Designing a nanobody against the Fe-S cluster assembly protein IscA

The binder covers a patch of IscA, an iron-binding protein from Halanaerobium, made of a cysteine-bearing loop with its flanking strands, a nearby loop with another cysteine, and the C-terminal helix and tail. All structures and outcomes here are computed predictions, not measurements.

Target sequence: MGLFDKIKSIFNGNGGSQSNLIDIYIEDDKCGNQMKLIFRKNYDIPKVYEDNREAAYEVKKVVVCDSCYNKIDLHLEFDKQYNIINQEVDQGKIIAKAEFENNQFLE

Starting nanobody sequence: QVQLQESGGGLVQAGGSLRLSCKASGIIVRLTKMTWYRQAPGKERELVALITRKDYINTVDSVKGRFTISRDNVQNTVYLEMNNLKPEDTAVYYCNAPVQSRNADYWGQGTQVTVSS

The two are predicted to dock like this:
């Protein structure tokens, strides 16, 4: 492990793009297909402008399942630190990263 | 690691039947979207059928009613039952597991199906 390898890892990981992303994992209720969604904080998650709302940011998105073409309605609300404070999903559900990454393998 | 191994191909006369098998290891068929593709000489690989985690099945129009995808979760095996075979079904058939979590497609080696008139 050399110094250049550590610098490359820090530089690539801290170029702003990795810390600017939110990963959401969903499962389609119709066919069970699991998908990873990537949201860019500055581009994909609009600011909430109403003063009487707890949420600082929100996203409303229709996700089309790539296997059965079911439409999944996703509504997420975030605080100022981009923590999820409310989630509503129709025709699907949010799943844990570990469920998405590991539950199908025999390793 | 993950391995997919097809079998059951061969030479068959038009109107005949074959059942292809795809034995999986390193991955759980019940939890994985499993797909059959085929590739005829000089053509691009094309989707034939898929089966999802909740047993949703999509079969392309050209083989609908003739081909059936299924799986045996105890044997960890996916099948393609092919009936009323036609010369245009001649191709190498591939089993595939597209796994987004690993940004990887897992493929078998292929099994040749040849349909004579």
């Amino acid at each position: 492990m050399g110094l250049f390898d550590k610098i490359k890892s820090i530089f690539n990981g801290n170029g702003g793009s990795q810390s600017n992303l939110i990963d959401i994992y969903i499962e389609d209720d119709k066919c069970g297909n699991q998908m990873k969604l990537i949201f860019r904080k500055n581009y994909d998650i609009p600011k909430v402008y109403e003063d009487n709302r707890e949420a600082a940011y929100e996203v409303k998105k229709v996700v089309v399942c790539d296997s059965c073409y079911n439409k999944i309605d996703l509504h997420l609300e975030f605080d100022k630190q981009y923590n999820i404070i409310n989630q509503e999903v129709d025709q699907g559900k949010i799943i844990a990263k570990a469920e998405f990454e590991n539950n199908q393998f025999l390793e | 690691q993950v391995q997919l191994q097809e079998s059951g191909g061969g030479l068959v006369q038009a109107g005949g039947s074959l059942r292809l098998s795809c034995k999986a290891s390193g991955i759980i068929v019940r939890l994985t979207k499993m797909t059959w593709y085929r590739q005829a000489p000089g053509k691009e690989r094309e989707l034939v059928a898929l089966i999802t985690r909740k047993d949703y099945i999509n079969t392309v129009d050209s083989v609908k009613g003739r081909f059936t995808i299924s799986r045996d979760n105890v044997q960890n095996t996916v099948y393609l039952e092919m009936n009323n075979l036609k010369p245009e079904d001649t191709a190498v058939y591939y089993c595939n597991a597209p796994v987004q979590s690993r940004n990887a497609d897992y493929w078998g080696q292929g099994t040749q199906v040849t349909v004579s008139s």

Residues are numbered sequentially along each chain, not by an antibody scheme. At the start, the nanobody's CDR1 lies along the target's tail at N103 to L106, CDR2 covers the target's loop around C31, and CDR3 meets the helix and tail. Every edit is to the binder, and each variant is built on and compared with the current lead, initially the starting design.

What happens with I27L in CDR1, plus R53S and K54R in CDR2?

Result: Predicted affinity decreases sharply, and the variant cannot be placed reliably. In the lead, binder I27 rests against target Q104 and F105, R53 forms a salt bridge with target E27, and K54 hydrogen-bonds to the target backbone at D29 and C31. Serine is too short and uncharged to keep the salt bridge, a plausible cause, though the edits are not separated.

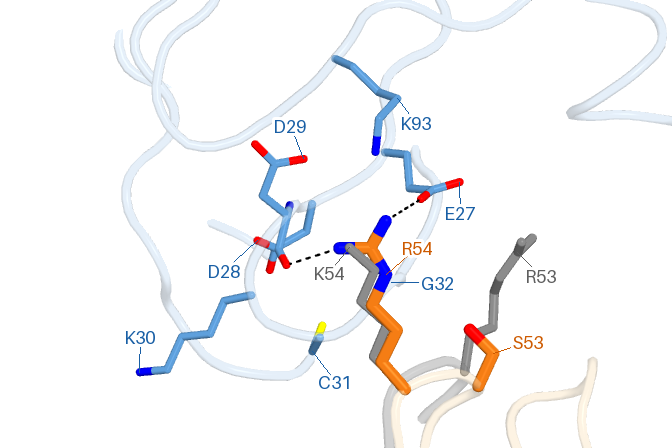
K54R and R53S near target E27, D29 and C31, with old side chains gray, new ones orange and target residues blue. These views use one predicted model apiece and draw its polar contacts as dashes; the discussion ignores those that don't recur across predictions.

How does the binder fare with I28G in CDR1, R53Y and Y56R in CDR2, and Q100I in CDR3?

Result: It ranks far lower, with no dependable binding arrangement. Glycine removes the side chain that lay against target Q104 and L106, and tyrosine cannot replace the charge facing target E27. Arginine displaces the ring covering target K30, C31 and C68, while isoleucine lacks glutamine's hydrogen-bonding amide. Any of these could contribute.

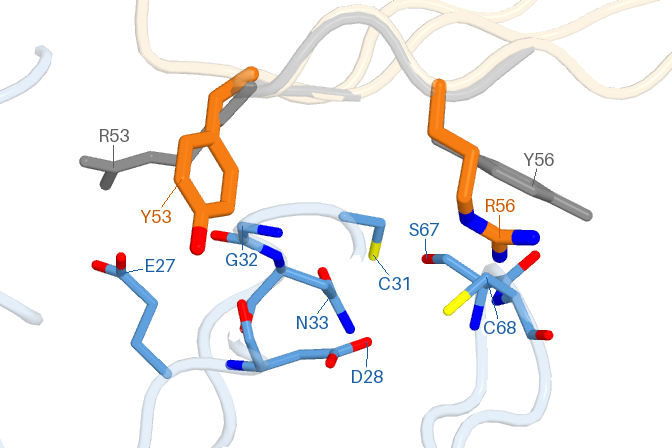
R53Y and Y56R near target E27, C31 and C68, with the variant laid onto the earlier pose.

What follows from L31R in CDR1 and T52Q in CDR2?

Result: The variant is predicted to bind better and becomes the current lead. Binder L31 only leaned against target N103 and Q104, whereas arginine hydrogen-bonds to the backbone of N103 and L106 and forms a salt bridge with E107. Binder Q52 trades threonine's bond to the target's C31 backbone for bonds to N33 and S67. Longer polar side chains appear to suit these polar sites, although binder V2 and G26 lose their hold on the tail and K33 loses its salt bridge with target D66.

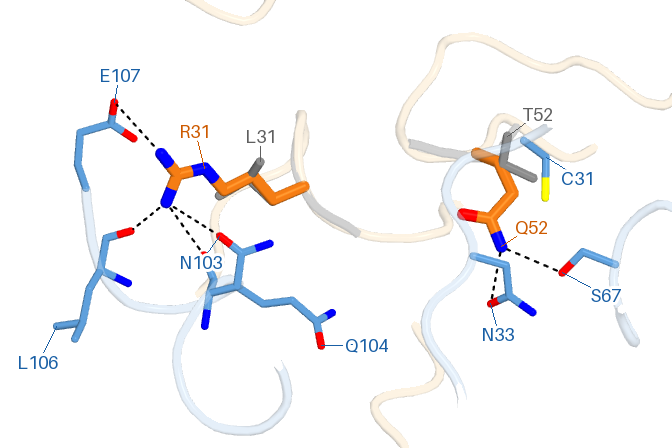
T52Q and L31R with target N33, S67, N103, L106 and E107.

What do I27M in CDR1 and K54P in CDR2 do?

Result: The pair is computed to be strongly unfavorable, and the docking becomes uncertain. Methionine replaces a branched side chain beside target Q104 and F105 with a flexible one. Proline removes the charge of binder K54 and its backbone NH, which may disrupt the hydrogen bonding to the target's D29 and C31.

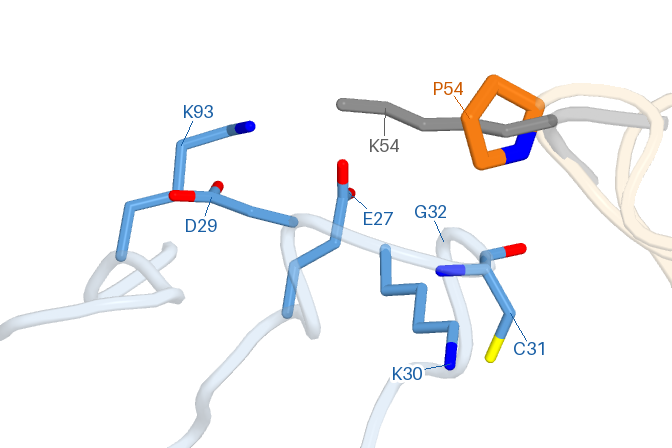
K54P near target D29, C31 and G32, with the variant superimposed on the earlier pose.

What is the effect of Y56D in CDR2, with V99A and S101V in CDR3?

Result: This is a much poorer predicted binder, with no trustworthy model of the complex. Aspartate puts a small charged group where the binder's ring covered target C31 and C68. Alanine offers less surface to target Q104 and F105, and valine replaces a polar serine beside target F100 and E101. Lost nonpolar contact is a possible explanation.

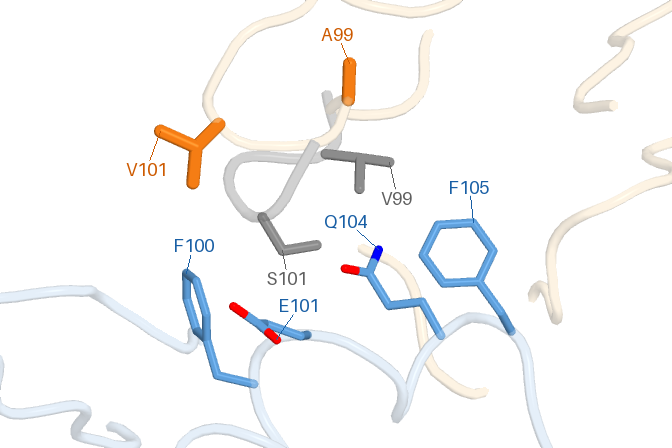
S101V and V99A near target F100, E101 and F105, overlaid on the earlier pose.

What happens with R31E in CDR1, K54R in CDR2 and R102W in CDR3?

Result: Predicted affinity increases, and all three edits enter the current lead. Binder R54 keeps the backbone pairing with target C31 and gains a salt bridge to E27, despite approaching the target's positive K93. Binder E31 bonds to target N103 but gives up L106 and E107, and W102 lies against target F105, as arginine did. Binder P98 also gains a bond to target Q104, and Q100 to target Q34 and F100. These mixed changes single out no one edit.

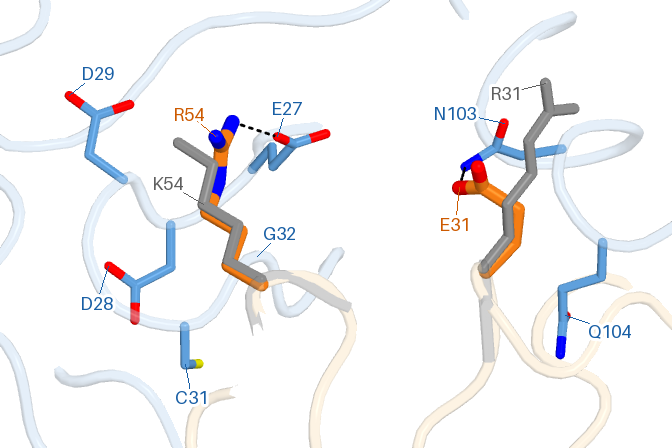
K54R and R31E with target E27, C31 and N103.

How does the binder fare with R54K and Y56W in CDR2, and P98H in CDR3?

Result: It ranks far lower and has no reliably modelled position. Lysine replaces the arginine paired with target E27, tryptophan enlarges the ring over target C31 and C68, and histidine replaces a rigid proline whose backbone bonds to target Q104. Lysine served in earlier leads, and the old contacts do not explain so large a drop.

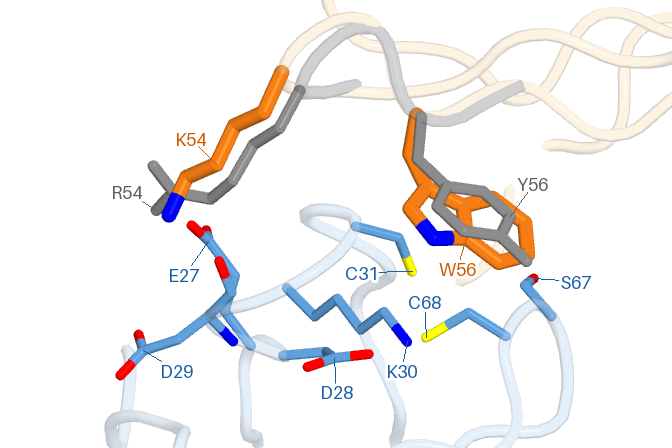
R54K and Y56W near target E27, C31 and C68, laid onto the earlier pose.

What follows from R54I and Y56W, both in CDR2?

Result: The variant is predicted to bind much worse, and its placement is unclear. Isoleucine puts a branched, nonpolar group beside the target's acidic E27 and D29, where a positive charge probably fits better. The larger ring facing target C31 and C68 arrives with it, so neither edit can be judged alone.

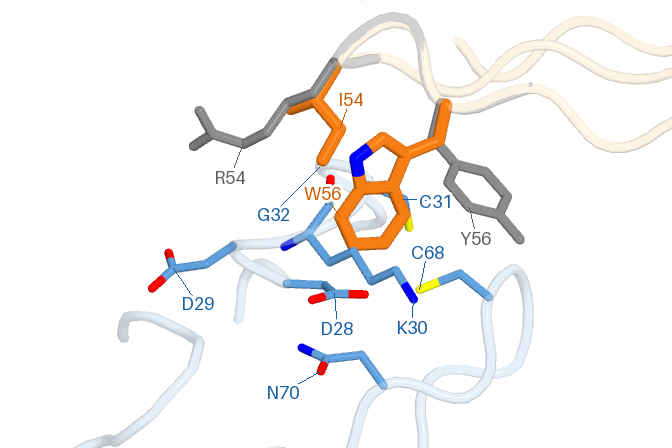
R54I and Y56W near target D29, C31 and C68, overlaid on the earlier pose.

What do Q52V, R54Q and Y56S in CDR2 do alongside W102V in CDR3?

Result: Predicted affinity decreases steeply, and no convincing complex emerges. Binder V52 cannot make the side-chain bonds to target N33 and S67, and Q54 has no charge for target E27. The other edits remove rings from the target's cysteines and F105. The losses may well add up.

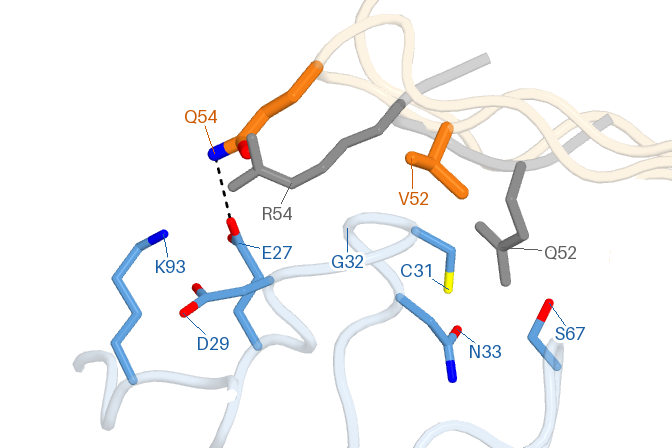
R54Q and Q52V near target E27, N33 and S67.

What is the effect of E31R in CDR1 and R54K in CDR2?

Result: Predicted affinity is about unchanged, so the current lead stays. Binder R31 regains bonds to the backbone of target N103 and L106, while K54 exchanges the E27 salt bridge for a bond to the target's D29 backbone. The changes may offset each other. This variant differs from the L31R and T52Q lead only by R102W, hinting that tryptophan helped in that setting.

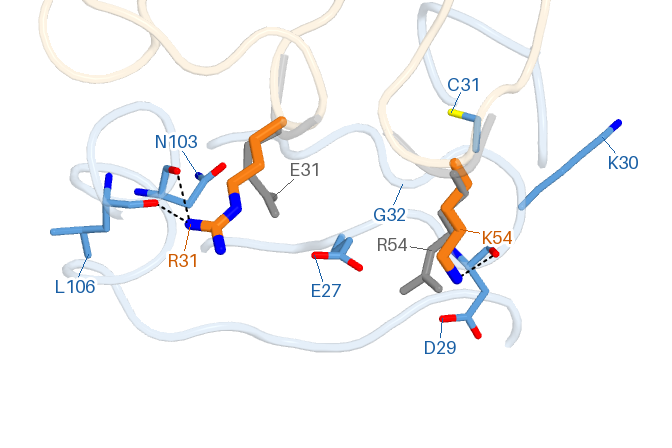
R54K and E31R with target E27, D29, N103 and L106.

What happens with V99F, Q100R and S101Q, all in CDR3?

Result: The variant ranks lower. Binder F99 still touches target F105, and Q101 trades a bond to the target's E101 backbone for one to N102. Binder R100 keeps target Q34 and F100 but lets go of Q104, and binder W102 leaves target F105. Three bulkier side chains in a row may fit less well against the helix and tail.

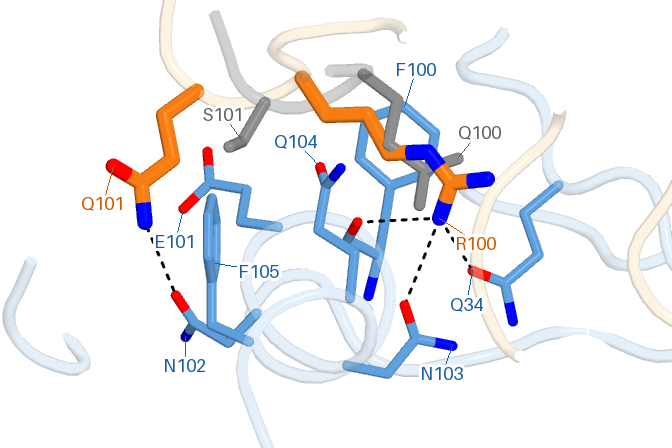
Q100R and S101Q with target Q34, F100, E101, N102 and Q104.

How does the binder fare with K33S in CDR1 and R53L in CDR2?

Result: It is a far poorer predicted binder, with no well-defined orientation. Binder K33 only grazes target S67 in the lead, whereas R53 pairs with target E27, bonds to the G32 backbone and lies against Q34. Leucine can make neither polar interaction, so it is the likelier cause.

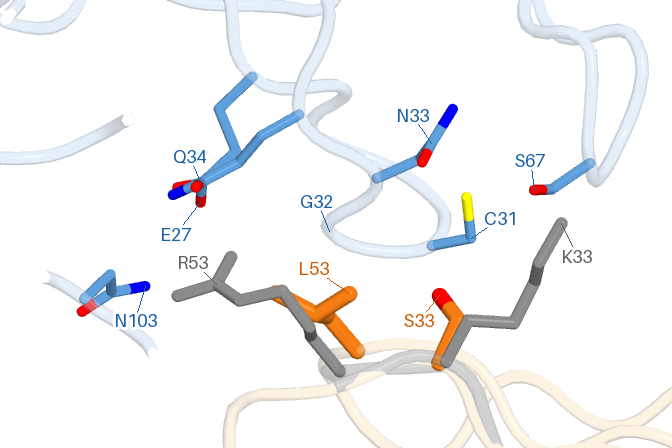
R53L and K33S near target E27, G32 and S67, superimposed on the earlier pose.

What follows from E31R in CDR1, R54K and Y56W in CDR2, and P98H in CDR3?

Result: The set is computed to be favorable and becomes the current lead. Binder W56 extends tyrosine's coverage of target C31 and C68 to K30 and S67. Binder H98 keeps the backbone bond to target Q104, R31 and K54 resume their bonds to the target backbone, and R53 gains a bond to target N103.

Context matters here. E31R and R54K alone were neutral, so the gain needs Y56W, P98H or both. Yet this same set without E31R ranked far lower, which suggests that arginine's grip on the tail helps the other edits settle.

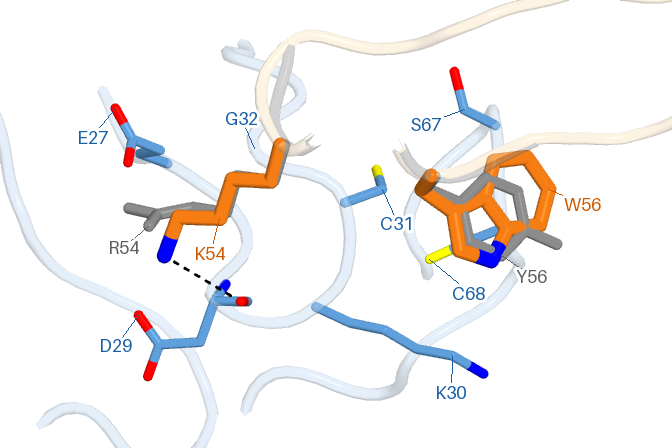
R54K and Y56W with target D29, K30, C31, S67 and C68.

What do I57T in CDR2 and W102R in CDR3 do?

Result: The variant ranks about level with the current lead, which is kept. Binder position 57 has no lasting contact either way, and W102 has none in this lead. Arginine at 102 reaches target F105, but binder R31 loses its bond to target L106 and R53 its bond to target N103, perhaps cancelling any benefit.

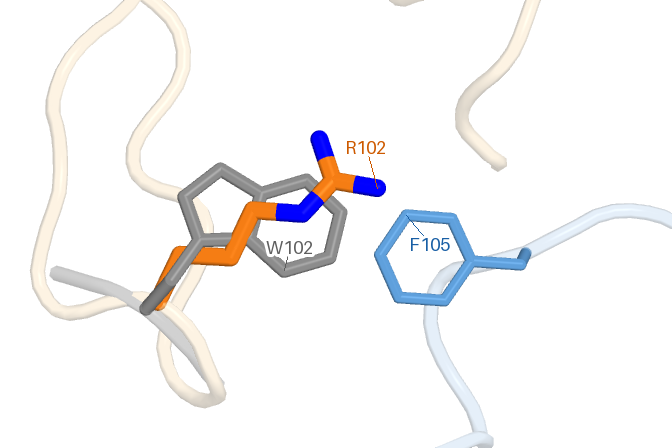
W102R beside target F105.

What is the effect of R31F in CDR1, W56Y in CDR2 and Q100R in CDR3?

Result: Predicted affinity decreases greatly. Binder F31 still touches target N103 but cannot bond to the tail's backbone, and Y56 no longer reaches target K30 and S67. Binder R100 bonds to target N103 instead of the F100 backbone, while R53 loses its own bond to N103. Weaker contact at both the tail and the cysteine loops could explain the drop.

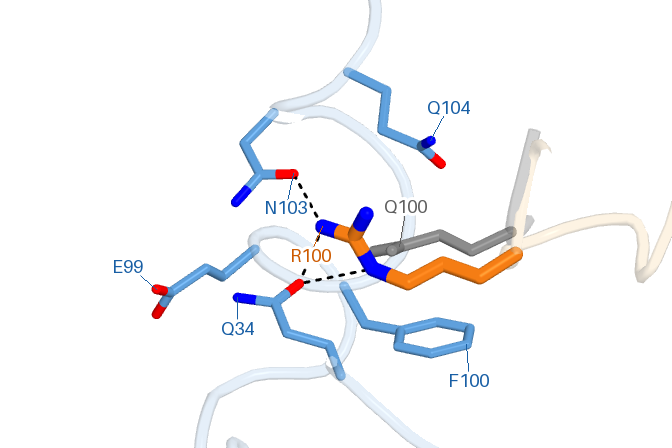
Q100R with target Q34, F100, N103 and Q104.

What happens with I27T, I28M, R31Y and T32L, all in CDR1?

Result: The variant is predicted to bind far worse and cannot be positioned with confidence. Binder I27 touches target Q104, I28 lies along Q104 to E107, R31 bonds to the tail's backbone and T32 bonds to Q104. The edits reshape both isoleucines and remove the arginine and threonine hydrogen-bonding groups, probably spoiling the fit to the tail.

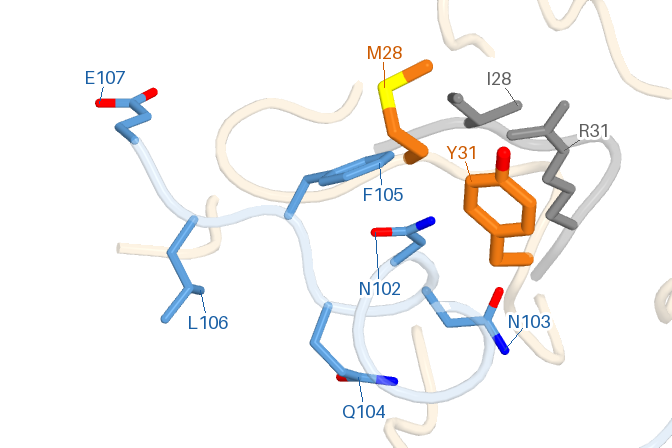
R31Y and I28M near target N103, Q104, L106 and E107, laid onto the earlier pose.

How does the binder fare with R30K in CDR1, R53H in CDR2 and Q100T in CDR3?

Result: It ranks much lower, and its binding mode is unresolved. Binder R30 has no consistent target contact. Histidine is shorter than arginine and mostly neutral, so it is unlikely to link target E27, G32 and N103. Threonine may likewise be too short to span target Q34 and F100.

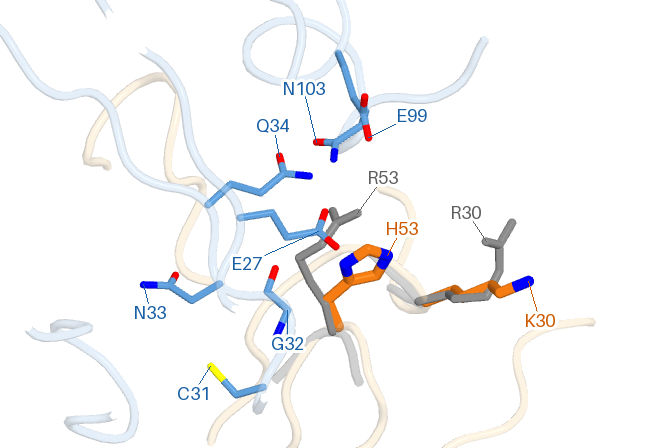
R53H and R30K near target E27, G32, Q34 and N103.

The best design overall comes from the variant combining E31R, R54K, Y56W and P98H. It differs from the start by L31R, T52Q, Y56W, P98H and R102W, ranks far higher, and has a confidently predicted interface.

Final nanobody sequence: QVQLQESGGGLVQAGGSLRLSCKASGIIVRRTKMTWYRQAPGKERELVALIQRKDWINTVDSVKGRFTISRDNVQNTVYLEMNNLKPEDTAVYYCNAHVQSWNADYWGQGTQVTVSS

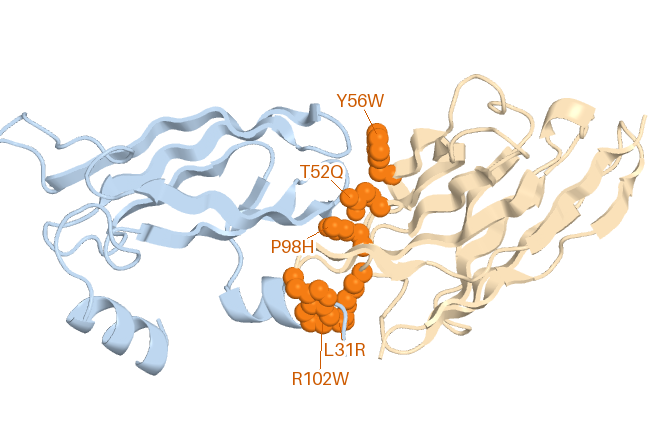
The final complex, with the target pale blue, the binder pale orange and side chains that differ from the start as orange spheres.

The predictions favor a binder that holds both the target's cysteine loops and its tail. In CDR2, they favor glutamine at 52 for target N33 and S67, arginine at 53 for target E27, lysine or arginine at 54 beside the acidic loop, and an aromatic ring at 56 over the cysteines. Tryptophan there is favored in combination with binder R31, K54 and H98. Along the target's tail, they favor binder isoleucines at 27 and 28, arginine at 31 and threonine at 32. In CDR3, they favor valine at 99 against target F105, glutamine at 100 between target Q34 and F100, and serine at 101. Binder positions 57 and 102 appear more tolerant.

They argue against replacing binder R53, I27 or Q100, removing the charge at 54 or the ring at 56, placing a ring at 31, and pairing E31 with W56. These warnings all come from combined edits, so each remains an inference.